# A nanobody against the strands and loops of Imm1

One glutamate in a strand of Imm1, an immunity protein from Thermoactinomycetaceae, stood out at this site: it formed hydrogen bonds with the backbone of two consecutive residues in the nanobody's CDR3. Around it lay hydrophobic side chains and many more acidic ones. All structures here were computer models, and their effects on binding were predicted rather than measured.

Target: MKWELCLERIDYVETLPTWERVYEVIKQMDGKKLTNFSLDPLNGEGASLLCGGGDLIDGERRYKVEYFNEEDGSGYYLINPEEPEDKEYELTIQVSDVQPAKYCVKQEDVIKAFEYFYKTGQRNPELQWEEY

Starting nanobody: EVQLVESGGGLVKPGGSLRLSCAASGRDFSKYTMAWFRQAPGKEREFVSAISGGGTTLYADSVKGRFTISRDNAKNSLYLQMNSLRAEDTAVYYCAAVRRQIFTTSANQYAYWGQGTLVTVSS

Co-folded model of the target and the binder:
């Protein structure tokens, strides 16, 4: 798969990133200096995967992950099924806003989602996703 | 398939106000992030403001405190209230849409665009 890596707070676009580069970006997300990035198809065909946040919440970084494909109209949020339905966390994705806790996933799951997507262009089927 | 049509542009003196509207066609308007971009003659298109389907807003630093983005999901409409207008706000203003909720300020990421409406701020 041929990707563009976009770091939107700093208007940085990089073509054909390595997986190691994408992994490094995930590690740098902190809800402050780097609050969102995406992998987008280089030729404009197919899905994109986006990550926002990286804020520390109770000692652990939390993120929102969104898959979308404009060609078929599909859109999905990665969910953390261990979070209660009625809880919310505050994430910084260019601006601070409250998010349902079920959409605030841990770094391990961000890595799993992005690695599978980097290789396949698809949602990781071992993770749980909610269509919006 | 979303169609976007802007209106409300015109000539205004510095310090004045204008309200831009964008009428959207299609279903599921509330699932789209909507944005305004602008392009001055000889310059690249630049981000002005965005609003998510849930109503969270983002503004370019150059317009913060002067411009207010809003949407009315029942009317499939996007608005930009522009106050305290300056000569450097002169541009063609474009409405844009993409079906995603994580914001983007990059024009490349928006799938649908209107034709633009001209705003001229001149003495």
């Amino acid at each position: 798969m041929k990707w563009e890596l976009c770091l939107e707070r700093i208007d940085y676009v990089e073509t054909l990133p390595t997986w190691e580069r994408v992994y490094e970006v995930i590690k740098q997300m902190d809800g402050k200096k780097l609050t969102n990035f995406s992998l987008d198809p280089l030729n404009g065909e197919g899905a994109s995967l986006l990550c926002g946040g990286g804020d520390l919440i109770d000692g652990e970084r939390r993120y929102k992950v969104e898959y979308f494909n404009e060609e078929d109209g599909s859109g999905y949020y990665l969910i953390n099924p261990e979070e209660p339905e009625d809880k919310e966390y505050e994430l910084t994705i260019q601006v601070s806003d409250v998010q349902p806790a079920k959409y605030c996933v841990k770094q391990e799951d961000v890595i799993k989602a992005f690695e599978y997507f980097y290789k396949t262009g698809q949602r990781n089927p071992e993770l749980q996703w909610e269509e919006y | 398939e979303v169609q976007l049509v802007e209106s409300g542009g015109g000539l205004v003196k510095p310090g004045g106000s204008l309200r831009l509207s964008c009428a959207a066609s299609g279903r599921d308007f509330s699932k789209y992030t909507m944005a305004w971009f602008r392009q001055a003659p000889g310059k690249e298109r630049e981000f002005v403001s965005a609003i998510s389907g849930g109503g969270t807003t983002l503004y370019a630093d150059s317009v913060k405190g002067r411009f207010t983005i809003s949407r009315d999901n029942a009317k499939n409409s996007l608005y930009l209230q522009m106050n305290s207008l300056r000569a450097e706000d002169t541009a063609v203003y474009y409405c844009a849409a993409v079906r995603r909720q994580i914001f983007t300020t990059s024009a490349n990421q928006y799938a649908y665009w209107g034709q633009g409406t001209l705003v001229t701020v001149s003495s």

Residues are numbered sequentially along each chain, not by an antibody scheme. Each trial was made from and compared with the reference, the best design up to that point.

## CDR3 around target Leu50 and Glu66

Trial 1 made R100P. Binder Arg100 formed a salt bridge with target Glu8 and lay against Leu50 and Phe68. The substitution was predicted to weaken the interaction. The variant could not be placed reliably on the target. Proline lacks arginine's reach and restricts the backbone, and either change could have mattered.

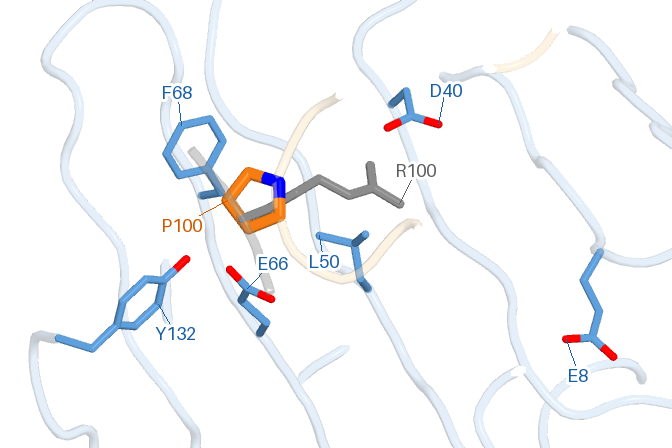
R100P, with the old side chain in gray, the new one in orange and target residues including Glu8, Leu50 and Phe68 in blue. Here and below, any dashes link polar atoms that lie close in one sampled model; some don't hold up in repeat predictions, and the text doesn't count them.

Trial 2 combined Y32G/Q101L/Y112N. Binder Tyr32 grazed target Glu70, to which binder Tyr112 was hydrogen-bonded. Binder Gln101 bonded through its backbone to target Glu66, the strand glutamate, and rested on Tyr77 and Tyr132. The variant was expected to fall short of the reference in binding. No dependable pose emerged. Removing two rings beside target Glu70 may have hurt, but the three effects could not be separated.

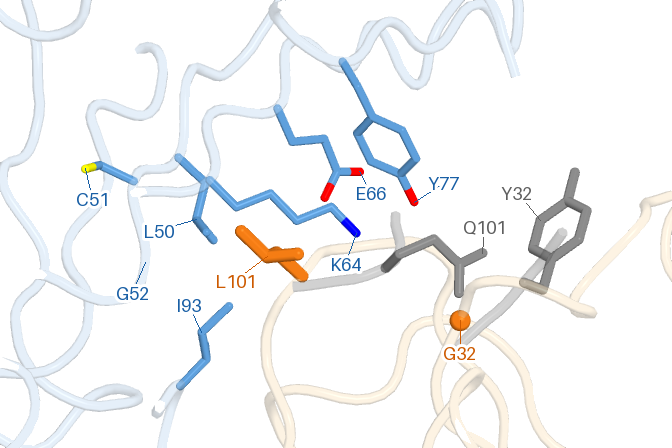
Q101L and Y32G, with target residues including Lys64, Glu66 and Tyr77.

Trial 3 tried R100Y/I102F/T104H. Next to binder Arg100, Ile102 sat against target Leu50, Cys51 and Glu66 and supplied the other backbone bond to that glutamate. Binder Thr104, like Arg100, engaged target Glu8. In the model, this set appeared to leave the nanobody worse at binding. Its placement was uncertain, and three new rings may have crowded this short stretch.

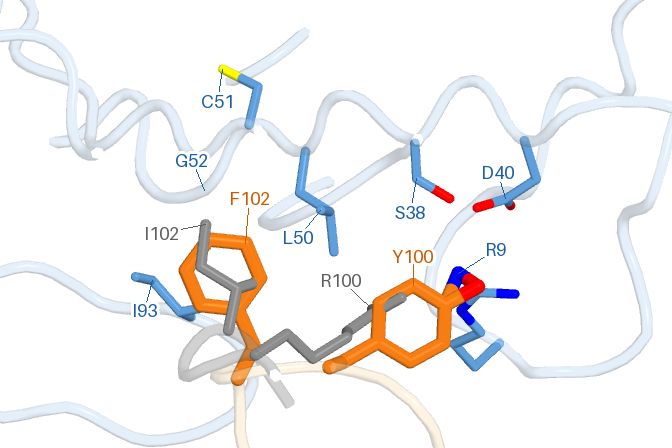
I102F and R100Y, with target Leu50, Cys51, Gly52 and Ile93.

## The flanking contacts

Trial 4 introduced K31I/F103S/Q109R. Binder Lys31 lay on target Tyr132 and bonded to its backbone, binder Phe103 brushed target Glu8, Asn36 and the Ile93 to Val95 loop, and binder Gln109 hydrogen-bonded to target Asp40. Together, the substitutions probably impaired binding, according to the prediction. Without a trustworthy pose, the contacts could not say which was responsible.

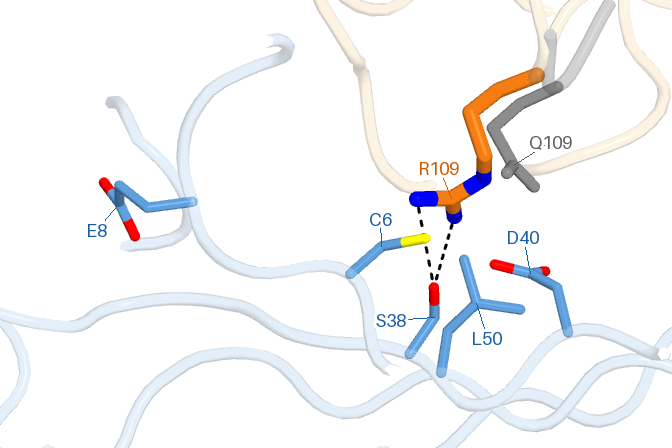
Q109R, with target Cys6, Glu8, Ser38 and Asp40.

Trial 5 made R99Y alone. Binder Arg99 rested on target Gly73 and hydrogen-bonded to its backbone. With tyrosine in place, the nanobody was predicted to underperform the reference. It found no well-defined position, perhaps because a broad, rigid ring fitted poorly so close to the target's main chain.

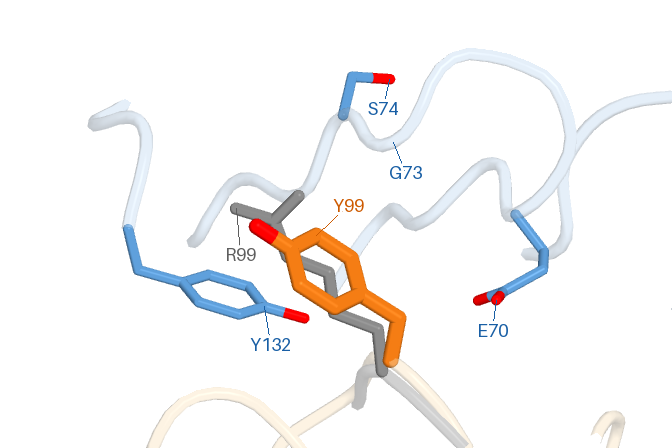
R99Y laid onto the reference's pose, with target Glu70, Gly73, Ser74 and Tyr132.

Trial 6 combined T57I/L58I/R100L. In CDR2, Thr57 just reached target Val95 and Leu58 leaned on target Gln94, while in CDR3 Arg100 spanned target Glu8, Leu50 and Phe68. The computed interaction weakened, and the binding geometry was unresolved. Leucine kept some of arginine's hydrocarbon without its length or charge, but the CDR2 changes might equally have contributed.

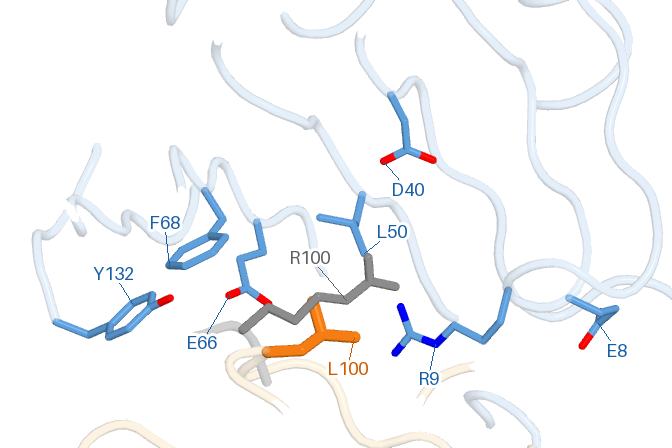
R100L, with target residues including Glu8, Leu50 and Phe68.

## The patch at target Cys51 and its surroundings

Trial 7, still on the starting design, made I102M. The binder's isoleucine touched target Leu50, Cys51 and Glu66. Given this substitution, the variant was expected to surpass the reference in binding by a wide margin, and it became the new reference.

Binder Met102 kept those contacts and the backbone bond, and also reached target Gly52, Lys64 and Ile93. Its longer, unbranched side chain probably followed a surface that isoleucine covered only partly. Elsewhere, binder Leu58 gained target Val95, while binder Lys31 lost its packing against target Tyr132 and binder Thr105 its backbone bond to target Glu8.

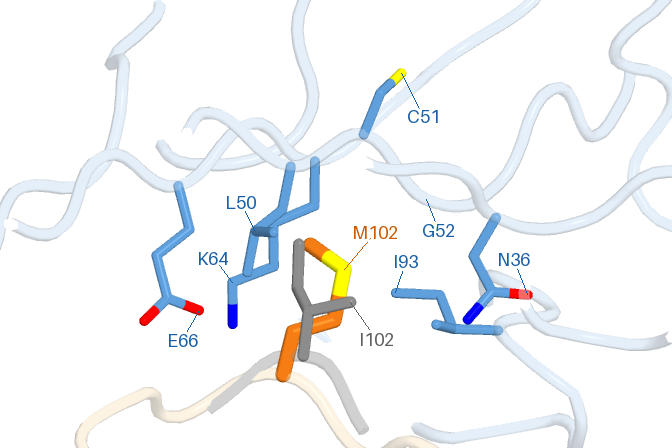
I102M, with target Leu50, Cys51, Gly52, Lys64, Glu66 and Ile93.

Trial 8 tried F103R/T104E/S106F. Binder Phe103 lightly touched target Glu8, Asn36, Ile93 and Gln94, while binder Thr104 and Ser106 hydrogen-bonded to target Glu8 and Asp11, respectively. The modelled nanobody appeared far worse at binding and had no reliable pose. A glutamate facing target Glu8 would invite repulsion, though that substitution was not tested alone.

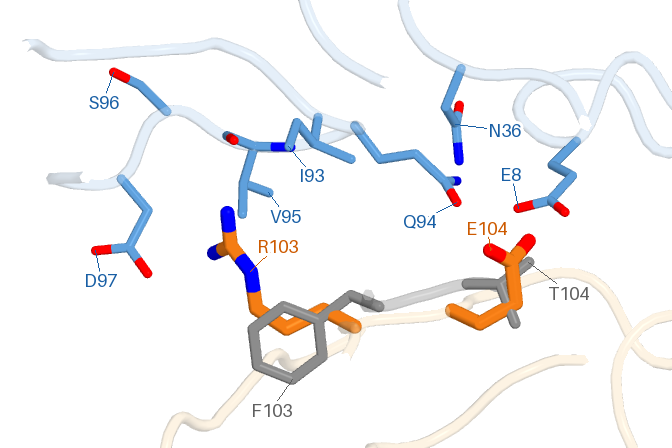
F103R and T104E laid onto the reference's pose, with target Glu8, Asn36, Ile93 and Gln94.

Trial 9 made R100V/M102Y/Q109H. Binder Arg100 and Met102 covered the patch around target Leu50, and binder Gln109 now lay against target Cys6 and Glu8 while bonding to Ser38 and Asp40. The combination was predicted to impair binding severely. No credible arrangement was found. Valine may have been too short or tyrosine too broad, and histidine's share was unknown.

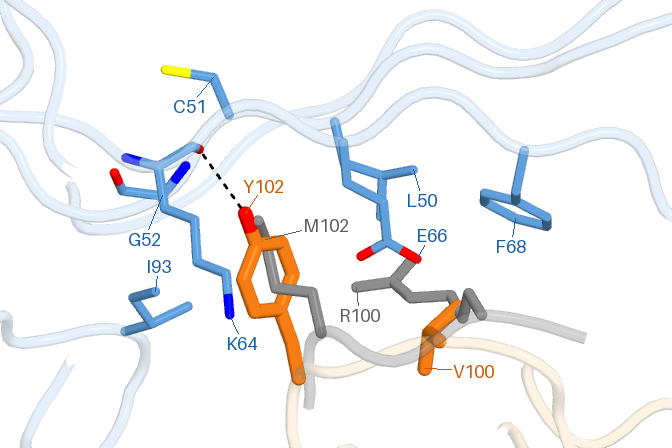
M102Y and R100V, with target Leu50, Cys51, Glu66 and Phe68.

## Target Gly73, Val95 and the acidic residues

Trial 10 made R99K, exchanging the binder's arginine on target Gly73 for another positive side chain. With lysine in place, predicted binding fell below the reference's. Binder Lys99 kept the bond to target Gly73 and added contact with Phe68, and binder Arg100 gained a salt bridge to target Asp40. However, binder Gln109 lost target Cys6 and Ser38, and binder Leu58 lost target Val95. Conserving the charge was apparently not enough, and the cost may have arisen elsewhere in the interface.

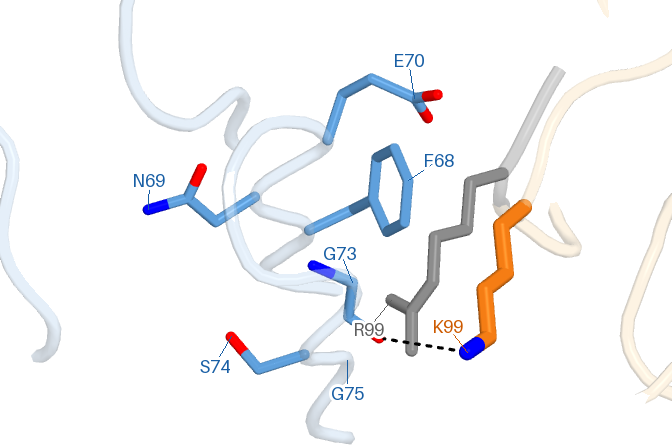
R99K, with target Phe68, Glu70, Gly73 and Ser74.

Trial 11 combined L58D/F103R/Y112I. Binder Leu58 rested on target Val95, binder Phe103 skimmed target Ile93 and Gln94 among others, and binder Tyr112 bonded to target Glu70. The computed interaction was much weaker. The pose was too uncertain to read, but placing two charges near a partly hydrophobic loop was a plausible liability.

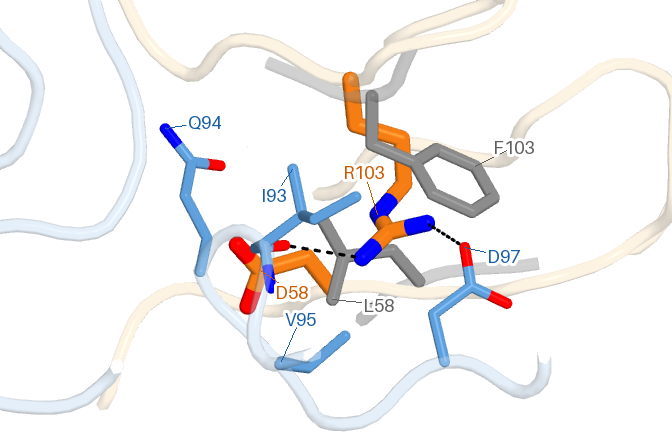
F103R and L58D, with target Ile93, Gln94, Val95 and Asp97.

Trial 12 made Q109K. The binder's glutamine touched target Cys6 and Glu8 and hydrogen-bonded to Ser38 and Asp40. This variant was expected to bind better than the reference, and was carried forward.

Binder Lys109 formed salt bridges with target Glu4 and Asp40, so the likely benefit was a positive charge shared by two carboxylates. Binder Met102 also reached target Val65, and the backbone of binder Phe103 bonded to target Gln94, although binder Tyr112 lost its hydrogen bond to target Glu70. Arginine had appeared at position 109 only alongside other substitutions, so whether it could serve too remained open.

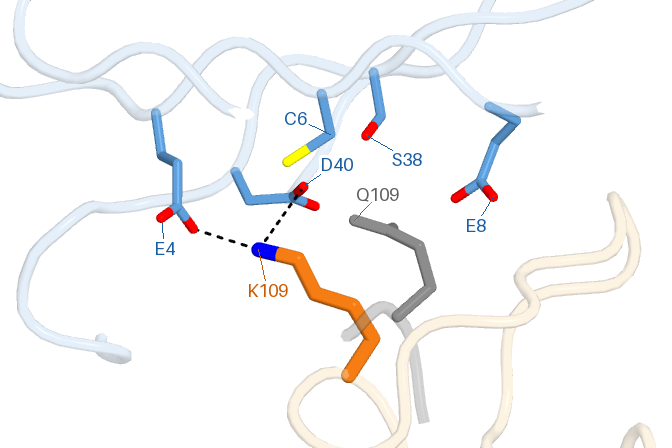
Q109K, with target Glu4, Cys6, Glu8, Ser38 and Asp40.

Trial 13 made L58V in CDR2, where the leucine now lay against target Gln94. In the model, the shorter side chain appeared to leave a poorer binder. Valine contacted target Val95 instead. A few contacts returned elsewhere, but binder Met102 lost target Val65, and binder Phe103 and Thr105 lost backbone bonds to target Asn36 and Glu8, respectively. Leucine's shape may have helped to seat CDR3.

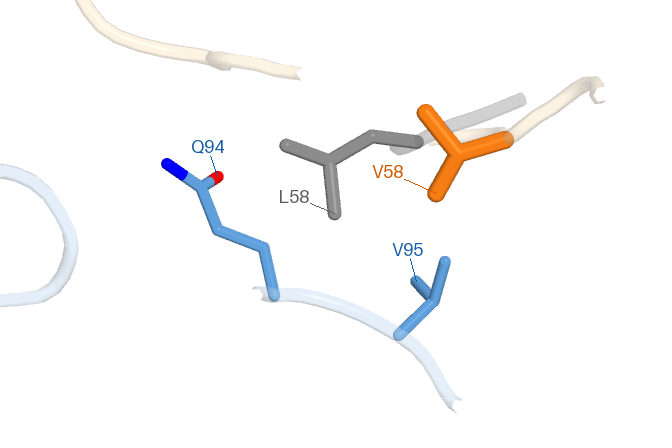
L58V, with target Gln94 and Val95.

Trial 14 tried V98W near the start of CDR3, where the valine only grazed target Glu70. The prediction was that it greatly impaired binding. The tryptophan reached target Leu50, but binder Arg100 switched its salt bridge from target Glu8 to Glu70, and binder Thr105 lost its backbone bond to target Glu8. The large ring probably made room for itself by rearranging the loop.

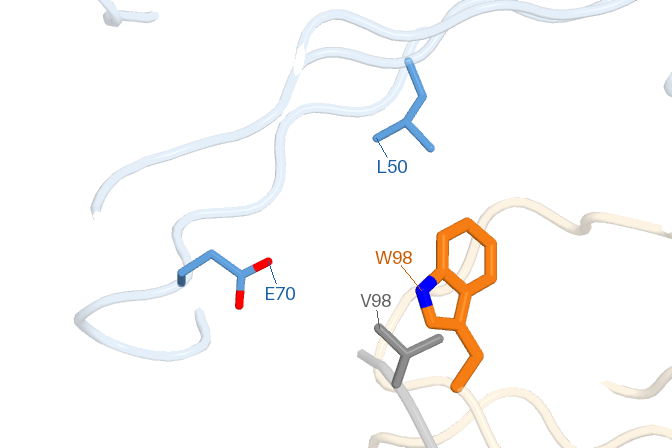
V98W, with target Leu50 and Glu70.

## Target Asp11, Ser74 and the C terminus

Trial 15 combined S52N/R99L/S106R. Binder Ser52 had no persistent target contact, and binder Ser106 now scarcely reached target Asp11. Binder Arg99 lay on target Phe68 and Gly73, with hydrogen bonds to Glu70 and Gly73. With these substitutions, the nanobody was predicted to outperform the reference, and all three were kept.

Binder Asn52 remained without a steady partner. Binder Leu99 covered target Phe68, Gly73 and Ser74, its backbone bonding to Glu70 and Tyr132. Binder Arg106 formed a salt bridge with target Asp11 and lay against Val13. In CDR1, Arg27 bonded to the backbone of target Glu70 and Glu71, and binder Lys31 paired with target Glu131. Compact packing at position 99 and charge pairing at 106 could both have helped, but neither was isolated. The gain came even though binder Arg100 lost its bridge to target Glu8.

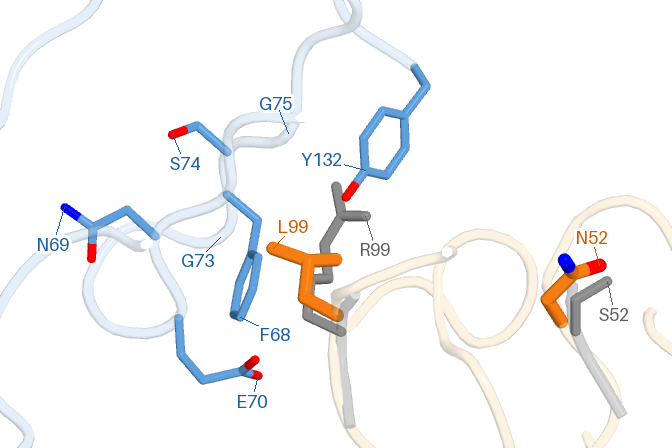
R99L and S52N, with target Phe68, Glu70, Gly73, Ser74 and Tyr132.

Trial 16 made K31M/L58D/Q101N. Binder Lys31 engaged target Glu131 and Tyr132, binder Leu58 brushed target Gln94 and Val95, and binder Gln101 lay against target Glu66, Tyr77 and Tyr132. The set weakened the predicted interaction sharply and was not kept.

Binder Met31 made only glancing contacts. Binder Asn101 retained the backbone bond to target Glu66 but traded its packing for a hydrogen bond to Tyr77. Binder Asp58 paired with target Arg9, and binder Arg100 regained target Glu8. Those bridges apparently did not offset the losses around the target's C terminus, though no single substitution could be blamed.

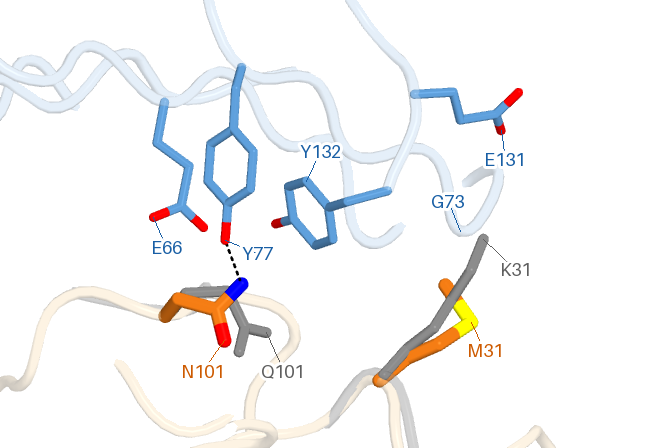
Q101N and K31M, with target Glu66, Tyr77, Glu131 and Tyr132.

## The interface as a whole

The best design was that of trial 15, carrying S52N/R99L/I102M/S106R/Q109K, and it was predicted to bind far better than the start.

Final nanobody: EVQLVESGGGLVKPGGSLRLSCAASGRDFSKYTMAWFRQAPGKEREFVSAINGGGTTLYADSVKGRFTISRDNAKNSLYLQMNSLRAEDTAVYYCAAVLRQMFTTRANKYAYWGQGTLVTVSS

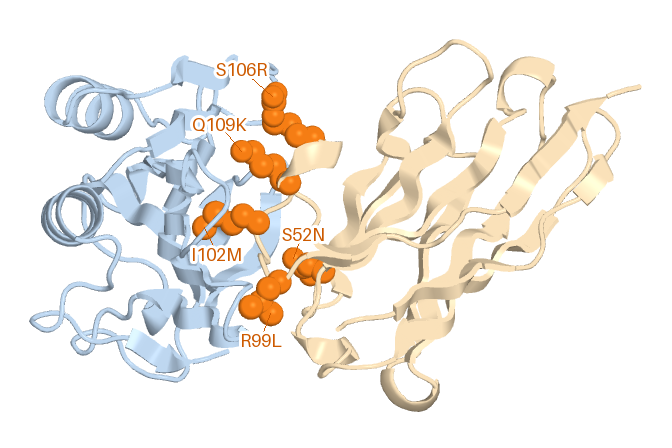
The final complex, with the target in pale blue, the binder in pale orange and side chains that differ from the start as orange spheres.

The predictions favored a CDR3 held to target Glu66 by the backbone of binder positions 101 and 102, with a long, flexible, hydrophobic side chain at 102 to cover target Leu50 to Gly52 and reach Ile93. They also favored lysine at binder position 109, between target Glu4 and Asp40. Both side-chain preferences rested on single substitutions. Leucine at binder position 99, over target Phe68, and arginine at 106, facing target Asp11, were supported only as part of a group.

The best design retained binder Arg100 for packing, Thr104 and Thr105 as hydrogen-bond partners for target Glu8, and Lys31 and Gln101 beside target Tyr132. Single substitutions in the binder argued against tryptophan at 98, tyrosine or lysine at 99, proline at 100 and valine at 58. Less directly, the predictions discouraged aromatic rings at 102 and acidic side chains at 58 or 104.